# A nanobody against prefoldin subunit beta

A tyrosine on a short strand is the landmark of our site, with a second strand and helices alongside. The target is prefoldin subunit beta from TACK group archaea. Every structure and outcome here comes from a model, and none from measurement.

Target: MSYVEAKYRELLEEIESTRLRIAEFTAELQGIEEALSRLENLPDDAVLYERAGHIYVRRTKEETLIDLKARRNMLSSLIEELKKKENRARTELKQLVESVKAGEAGA

Starting nanobody: EVQLAESGGGLVEPGGSLRLSCAASGRISSDIDLGWGRQAPGKQRELVATINSKGGTRYVDSVKGRFTISRDNAKNTVYLQMNSLKPEDTAVYYCNALHRLLELRFAVSWGQGTQVTVSS

Structure prediction before any mutation:
Amino acid sequence: MSYVEAKYRELLEEIESTRLRIAEFTAELQGIEEALSRLENLPDDAVLYERAGHIYVRRTKEETLIDLKARRNMLSSLIEELKKKENRARTELKQLVESVKAGEAGA
Amino acid sequence: EVQLAESGGGLVEPGGSLRLSCAASGRISSDIDLGWGRQAPGKQRELVATINSKGGTRYVDSVKGRFTISRDNAKNTVYLQMNSLKPEDTAVYYCNALHRLLELRFAVSWGQGTQVTVSS
């Protein structure tokens, strides 16, 4: 296996793993957006529960909104960073392919 | 919207038993967990027992081994069998529905409550 073949495979693996992480976080973000929408329809004094192992922890609407909005903001930033990482890897892959084609044609 | 109607409360001696029933109606999806909570005088309401649509149960430690929750999905009815009752179990018992917002986050709907009094 040549250096080029090993590098090509490494870049493909990076692109694919990054796409999977983006999909996972995007699905979680969508779930959080749906939960925030439903929370808005609850009374301000609504009581909620968070399950922690085998117990339920009592939470206020305000606490839950703060937690979910913070998670939303973090996921949005992380997804943006992962998209930039994917784009850089795709650009590097394109450059590798073009350099190989140029070498093959130059003979 | 879920509507909950409790029955079966009353006065019982320590060591005695009671069986609570709750008829649930309205929009009951398979993702709604049913259960019971209670509020003793001067205390905050607490969840006591829950049961999911597949029959999985959870209990607060103070009632494990003494209380049994069960569910008849065909009738949308949940039951709480309370054995070996103690004065500490004296409370208003509320049927509840836990509405999943996220995997570990729930909004709760409560019934009107039924009084359980355990006194010597």
């Amino acid at each position: 296996m040549s250096y080029v073949e090993a590098k090509y495979r490494e870049l493909l693996e990076e692109i694919e793993s990054t796409r999977l992480r983006i999909a996972e976080f995007t699905a979680e973000l969508q779930g959080i957006e749906e939960a925030l929408s439903r929370l808005e329809n609850l009374p301000d004094d609504a009581v909620l529960y968070e399950r922690a192992g085998h117990i339920y922890v009592r939470r206020t609407k305000e606490e839950t909104l703060i937690d979910l909005k913070a998670r939303r903001n973090m996921l949005s930033s992380l997804i943006e960073e992962l998209k930039k990482k994917e784009n850089r890897a795709r650009t590097e892959l394109k450059q590798l392919v073009e350099s190989v084609k140029a070498g093959e044609a130059g003979a | 919207e879920v509507q909950l109607a409790e029955s079966g409360g009353g006065l019982v001696e320590p060591g005695g038993s009671l069986r609570l029933s709750c008829a649930a109606s309205g929009r009951i999806s398979s993702d709604i967990d049913l259960g019971w909570g209670r509020q003793a005088p001067g205390k905050q309401r607490e969840l006591v027992a829950t049961i999911n649509s597949k029959g999985g149960t959870r209990y607060v430690d103070s009632v494990k081994g003494r209380f049994t929750i069960s569910r008849d999905n065909a009738k949308n009815t949940v039951y709480l069998q309370m054995n070996s009752l103690k004065p500490e179990d004296t409370a208003v018992y509320y049927c509840n529905a836990l509405h999943r917002l996220l995997e570990l986050r729930f909004a709760v709907s409560w019934g009107q409550g039924t009084q359980v009094t355990v006194s010597s």

Numbering is sequential along each chain. Mutations are always in the nanobody, and three-letter names belong to the target unless I say "our".

Initially, our CDR3, which includes positions 98 to 108, pairs its backbone with Tyr49 and Arg51 and reaches the helices. Our CDR2 lies against the landmark, Tyr56. Each mutant is compared with the reference, the best design so far.

1. Arginine 58 to leucine in CDR2, with leucine 104 to tyrosine and arginine 105 to glycine, is a predicted loss for binding. Our Arg105 forms salt bridges with Glu50 and Asp67, which glycine cannot. But the mutant has no reliable placement, so the cause stays open.

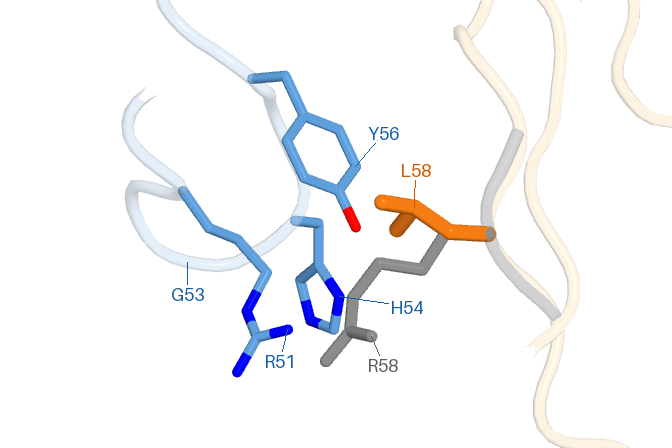
Arginine 58 to leucine, overlaid on the earlier pose near Arg51 and Tyr56, with the old side chain gray, the new orange and the target blue. Throughout, dashed lines are the polar contacts of just the one model drawn; the description keeps to bonds found in a majority of the models.

2. Should the binder carry leucine 104 to isoleucine, arginine 105 to alanine and valine 108 to serine, its predicted affinity will fall sharply. The pose is uncertain. Alanine forfeits those salt bridges, and polar serine may suit Val47 and Tyr49 less than valine does.

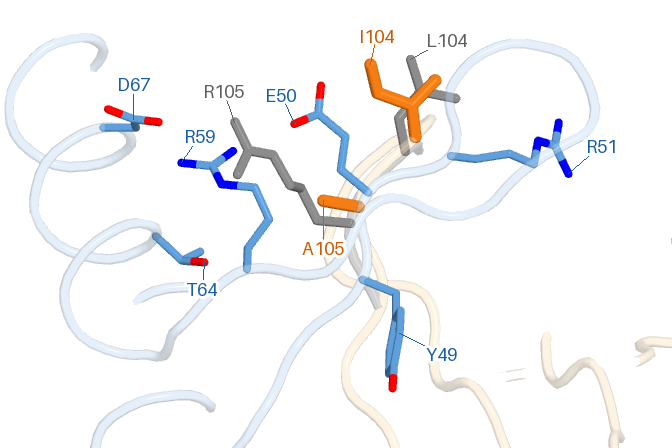
Arginine 105 to alanine and leucine 104 to isoleucine, with Glu50, Arg51 and Asp67.

3. Here we examine leucine 98 to phenylalanine, leucine 104 to isoleucine and phenylalanine 106 to threonine. Modelled binding is greatly diminished, with no dependable pose. Our Phe106 rests against Arg51 and Tyr56, a surface that small threonine probably cannot cover.

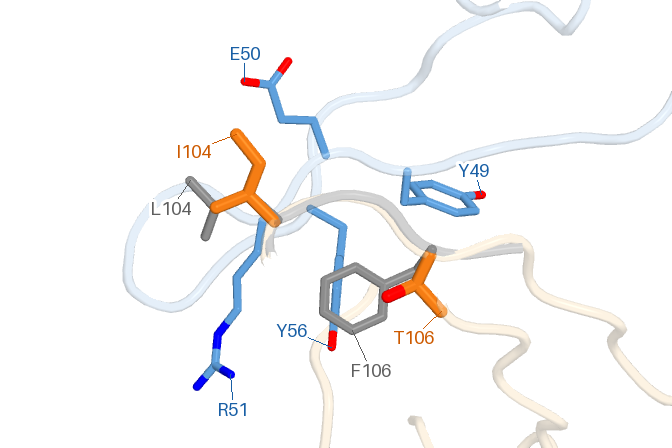
Leucine 104 to isoleucine and phenylalanine 106 to threonine, with Tyr49, Arg51 and Tyr56.

4. Leucine 101 to isoleucine, leucine 102 to tyrosine and leucine 104 to phenylalanine make a predicted gain. Our Tyr102 retains leucine's nonpolar contacts with Ile32 and Leu68 and adds a hydrogen bond to Glu28. Our Ile101 trades Leu39 for Ala35 and hydrogen-bonds through its backbone to Arg38, while our Phe104 keeps the pairing with Arg51. Although our Glu103 loses its salt bridge to Arg51, the trio becomes the reference.

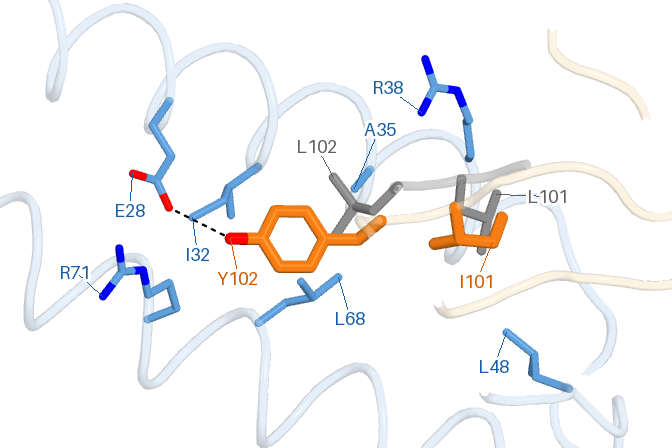
Leucine 102 to tyrosine and leucine 101 to isoleucine, with Glu28, Ile32, Ala35 and Arg38.

5. With tyrosine 59 to arginine in CDR2, phenylalanine 104 to tyrosine and arginine 105 to glycine, expected affinity drops steeply. Our Tyr104 reaches Ala35 and Leu68, but glycine gives up the salt bridges and only grazes the strands. Position 59 contributes little contact either way, and our Thr50 lets go of Tyr56.

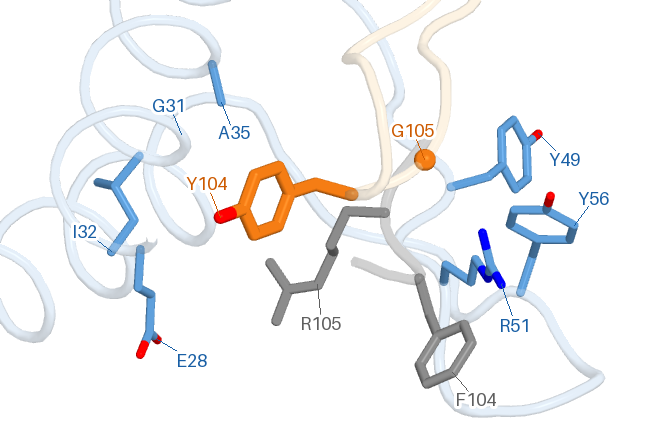
Arginine 105 to glycine and phenylalanine 104 to tyrosine, with Ala35, Tyr49 and Arg51.

6. Next come arginine 58 to leucine, phenylalanine 104 to tyrosine and alanine 107 to proline. Computed binding is diminished. The pose shifts: our Leu58 gains His54, our Pro107 meets Tyr49, and our Tyr104 hydrogen-bonds to Asp67. Position 104 also loses its backbone pairing with Arg51, and our Leu98 leaves Tyr56, which may outweigh those additions.

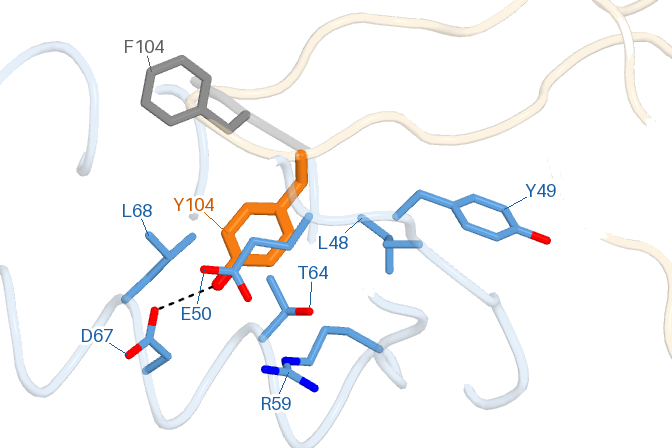
Phenylalanine 104 to tyrosine, with the old binder overlaid on the new pose near Leu48, Glu50 and Asp67.

7. Arginine 58 to asparagine, leucine 98 to tyrosine and arginine 100 to tryptophan amount to a large predicted loss. Both arginines sit near the like-charged Arg51, yet relieving that repulsion is not enough. Without a trustworthy pose, contacts cannot say why.

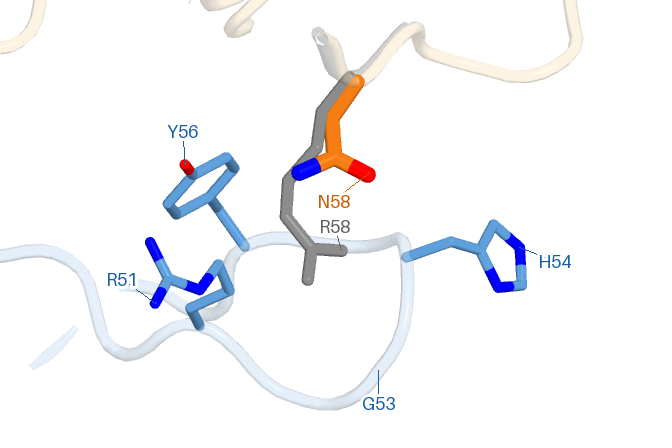
Arginine 58 to asparagine, overlaid on the earlier pose near Arg51, Gly53 and Tyr56.

8. Give the binder isoleucine 101 to valine, phenylalanine 104 to tyrosine and alanine 107 to arginine, and predicted affinity falls a long way. Placement is unresolved. Valine offers Ala35 and Arg38 less surface, and arginine may be unwelcome where our alanine touches nonpolar Leu42.

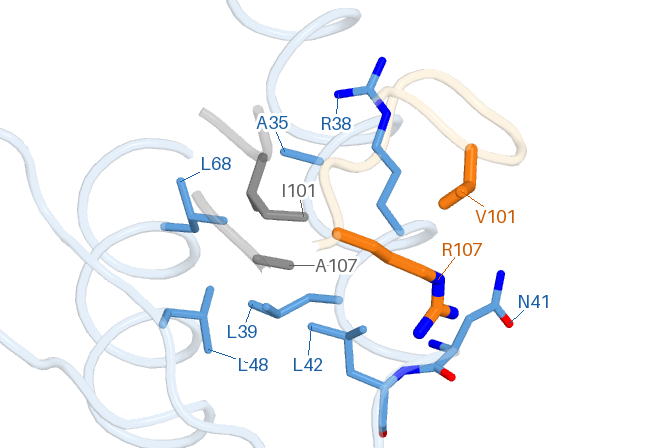
Alanine 107 to arginine and isoleucine 101 to valine, overlaid on the earlier pose near Arg38 and Leu42.

9. Now consider leucine 98 to threonine, isoleucine 101 to methionine and phenylalanine 106 to tyrosine. Modelled binding is much weaker, and no pose is convincing. Threonine may be too short and polar to replace our leucine against Tyr56, though it is only one suspect.

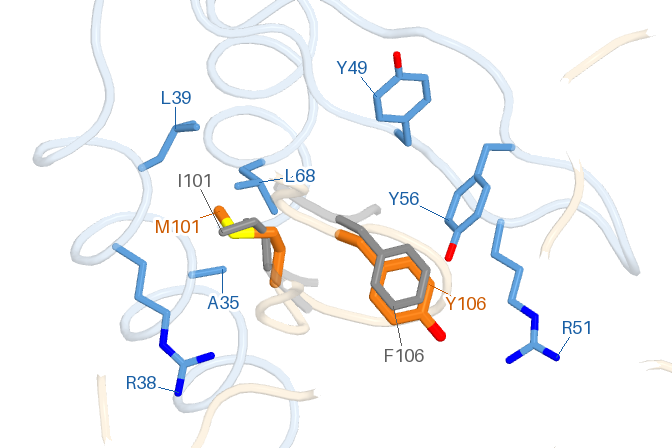
Isoleucine 101 to methionine and phenylalanine 106 to tyrosine, with Arg38, Tyr49 and Arg51.

10. Isoleucine 101 to proline, phenylalanine 104 to tyrosine and phenylalanine 106 to leucine are a heavy predicted loss. The pose is again doubtful. Proline may distort the loop where it meets Arg38, and leucine removes an aromatic face from beside Arg51.

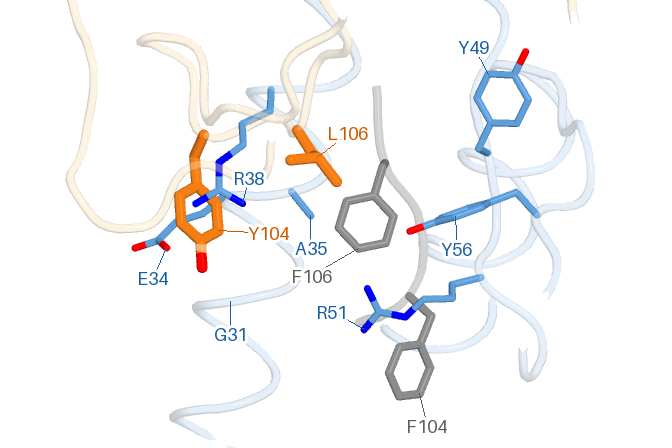
Phenylalanine 106 to leucine and phenylalanine 104 to tyrosine, overlaid on the earlier pose near Tyr49 and Arg51.

11. Should the binder carry arginine 58 to leucine, arginine 105 to glycine and alanine 107 to proline, its predicted affinity will rise. Our Leu58 covers His54 and Tyr56 without repelling Arg51. The salt bridges at 105 go, but the loop shifts its pairing: our Gly105 now bonds to the backbone of Tyr49, and our Glu103 to that of Arg51. Our Phe104 and Phe106 face the helices, and our Pro107 lies against Leu48 and Tyr49.

Each mutation has already appeared in a losing mutant, so the combination seems to matter. This is our new reference.

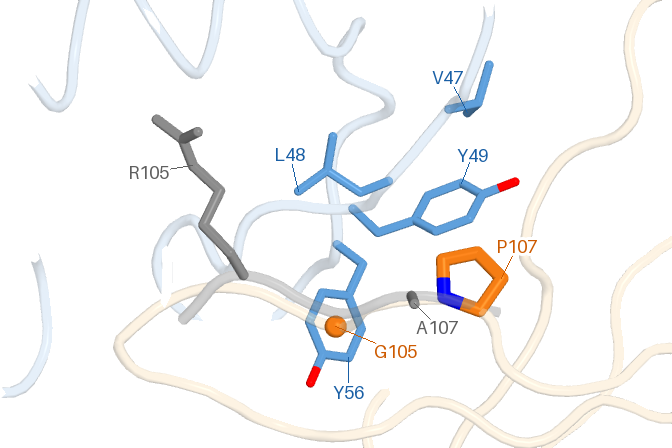
Arginine 105 to glycine and alanine 107 to proline, with the old binder overlaid on the new pose near Leu48 and Tyr49.

12. We turn to tyrosine 59 to arginine, histidine 99 to glutamate and glutamate 103 to asparagine. Computed binding is essentially unaffected. Our Glu99 replaces a hydrogen bond to Arg38 with a salt bridge, perhaps offset by nearby Glu34. Our Asn103 adds a hydrogen bond to the backbone of Arg51, and position 59 stays peripheral. The reference stands.

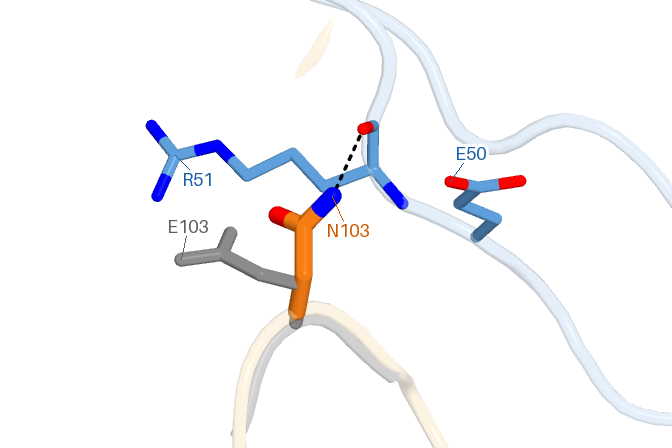
Glutamate 103 to asparagine, with Glu50 and Arg51.

13. Leucine 58 to tyrosine, glycine 105 to leucine and phenylalanine 106 to leucine are a major predicted loss. At 106, leucine keeps Leu42 and Leu48 but misses Ala35, Arg38 and Leu39. Our Leu105 and Tyr58 touch Tyr56 while our Asp33, Thr50 and Leu98 lose it, suggesting crowding.

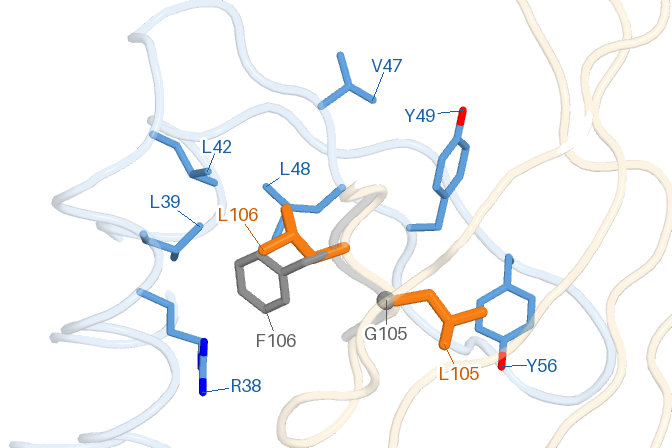
Phenylalanine 106 to leucine and glycine 105 to leucine, with Leu39, Leu42, Leu48 and Tyr56.

14. With histidine 99 to glutamate, glutamate 103 to asparagine and phenylalanine 104 to tyrosine, expected affinity rises. The salt bridge to Arg38 and the extra hydrogen bond to Arg51 reappear. Our Tyr104 keeps phenylalanine's neighbours, Leu48, Glu50, Thr64 and Leu68. Compared with mutant 12, either the hydroxyl at 104 or keeping our Tyr59 could matter, and the contacts do not decide. We carry these mutations forward.

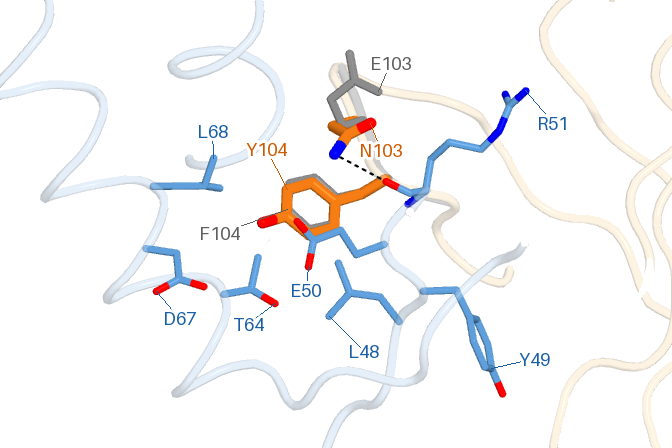
Phenylalanine 104 to tyrosine and glutamate 103 to asparagine, with Leu48, Glu50, Arg51 and Leu68.

15. Here we examine leucine 98 to valine, tyrosine 102 to leucine and tyrosine 104 to serine. Modelled binding is severely diminished, with no credible pose. All three side chains shrink, presumably leaving nonpolar surface uncovered, and leucine cannot hydrogen-bond to Glu28.

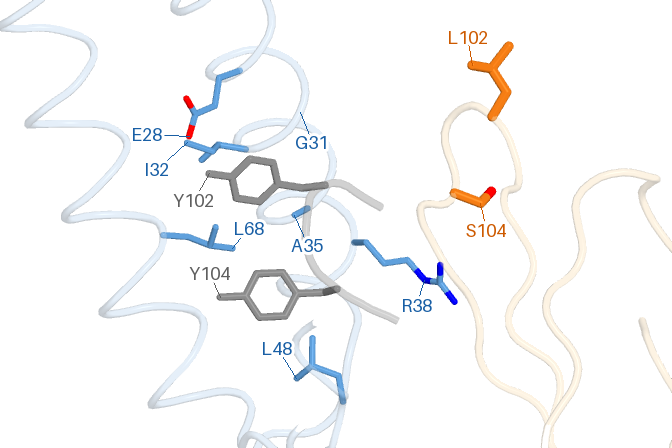
Tyrosine 104 to serine and tyrosine 102 to leucine, overlaid on the earlier pose near Glu28, Leu48 and Leu68.

16. Threonine 50 to tyrosine in CDR2, isoleucine 101 to tyrosine and tyrosine 104 to phenylalanine are a large predicted loss. The nanobody sits differently: position 50 leaves Tyr56 for Phe25 and Leu78, and 101 and 104 hold no lasting contact. Phenylalanine has already fitted at 104, so I suspect the bulky new tyrosines.

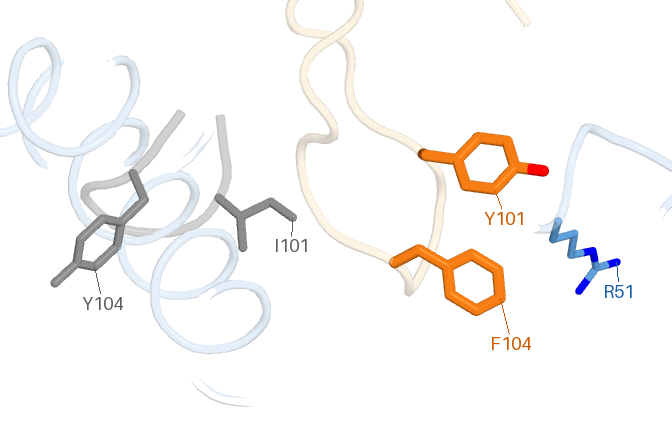
Tyrosine 104 to phenylalanine and isoleucine 101 to tyrosine, with the old binder overlaid on the new pose and Arg51 drawn.

17. Should the binder carry leucine 58 to isoleucine, asparagine 103 to glycine and glycine 105 to proline, its predicted affinity will fall steeply. The pose is unsettled. Glycine removes the side chain beside Arg51, and proline, lacking an amide hydrogen, could disrupt pairing with Tyr49.

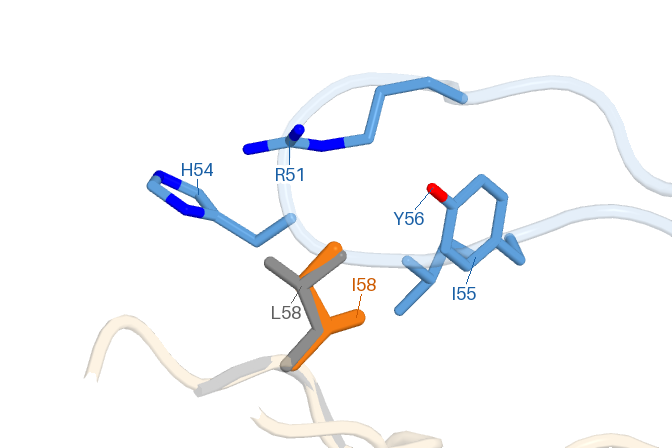
Leucine 58 to isoleucine, overlaid on the earlier pose near Arg51, His54 and Tyr56.

The best design is mutant 14, which also carries the mutations of mutants 4 and 11 except where 104 changes again. It is predicted to bind far better than the start, with a confidently modelled interface.

Final nanobody: EVQLAESGGGLVEPGGSLRLSCAASGRISSDIDLGWGRQAPGKQRELVATINSKGGTLYVDSVKGRFTISRDNAKNTVYLQMNSLKPEDTAVYYCNALERIYNYGFPVSWGQGTQVTVSS

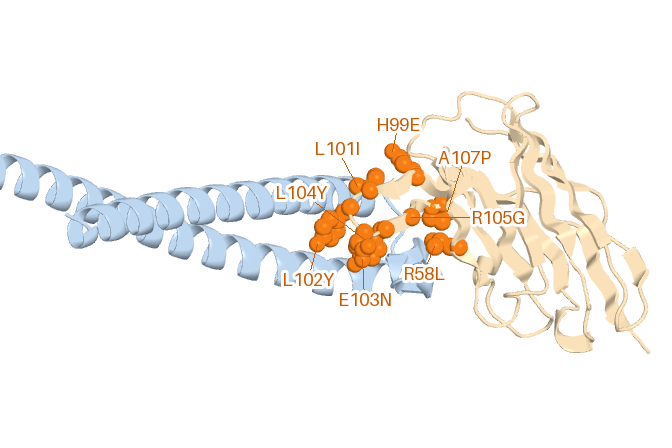
The final complex, with the target pale blue, the binder pale orange and the side chains that differ from the start as orange spheres.

So what does this target want? The predictions favor a CDR3 whose backbone pairs with Arg51 and Tyr49, through asparagine at 103 and glycine at 105, with proline at 107. Toward the helices they favor isoleucine at 101 and aromatics: tyrosine at 102 to reach Glu28, tyrosine or phenylalanine at 104 against Leu48 and Leu68, and phenylalanine at 106 beside Leu39 and Leu42. Glutamate at 99 complements Arg38, while our Asp33, Leu47, Thr50, Leu58 and Leu98 surround Tyr56.

They disfavor shrinking those aromatics, adding bulk around Tyr56 and placing proline at 101 or 105. Because the mutations always come in groups, these are preferences for combinations, and each depends on how the loop sits.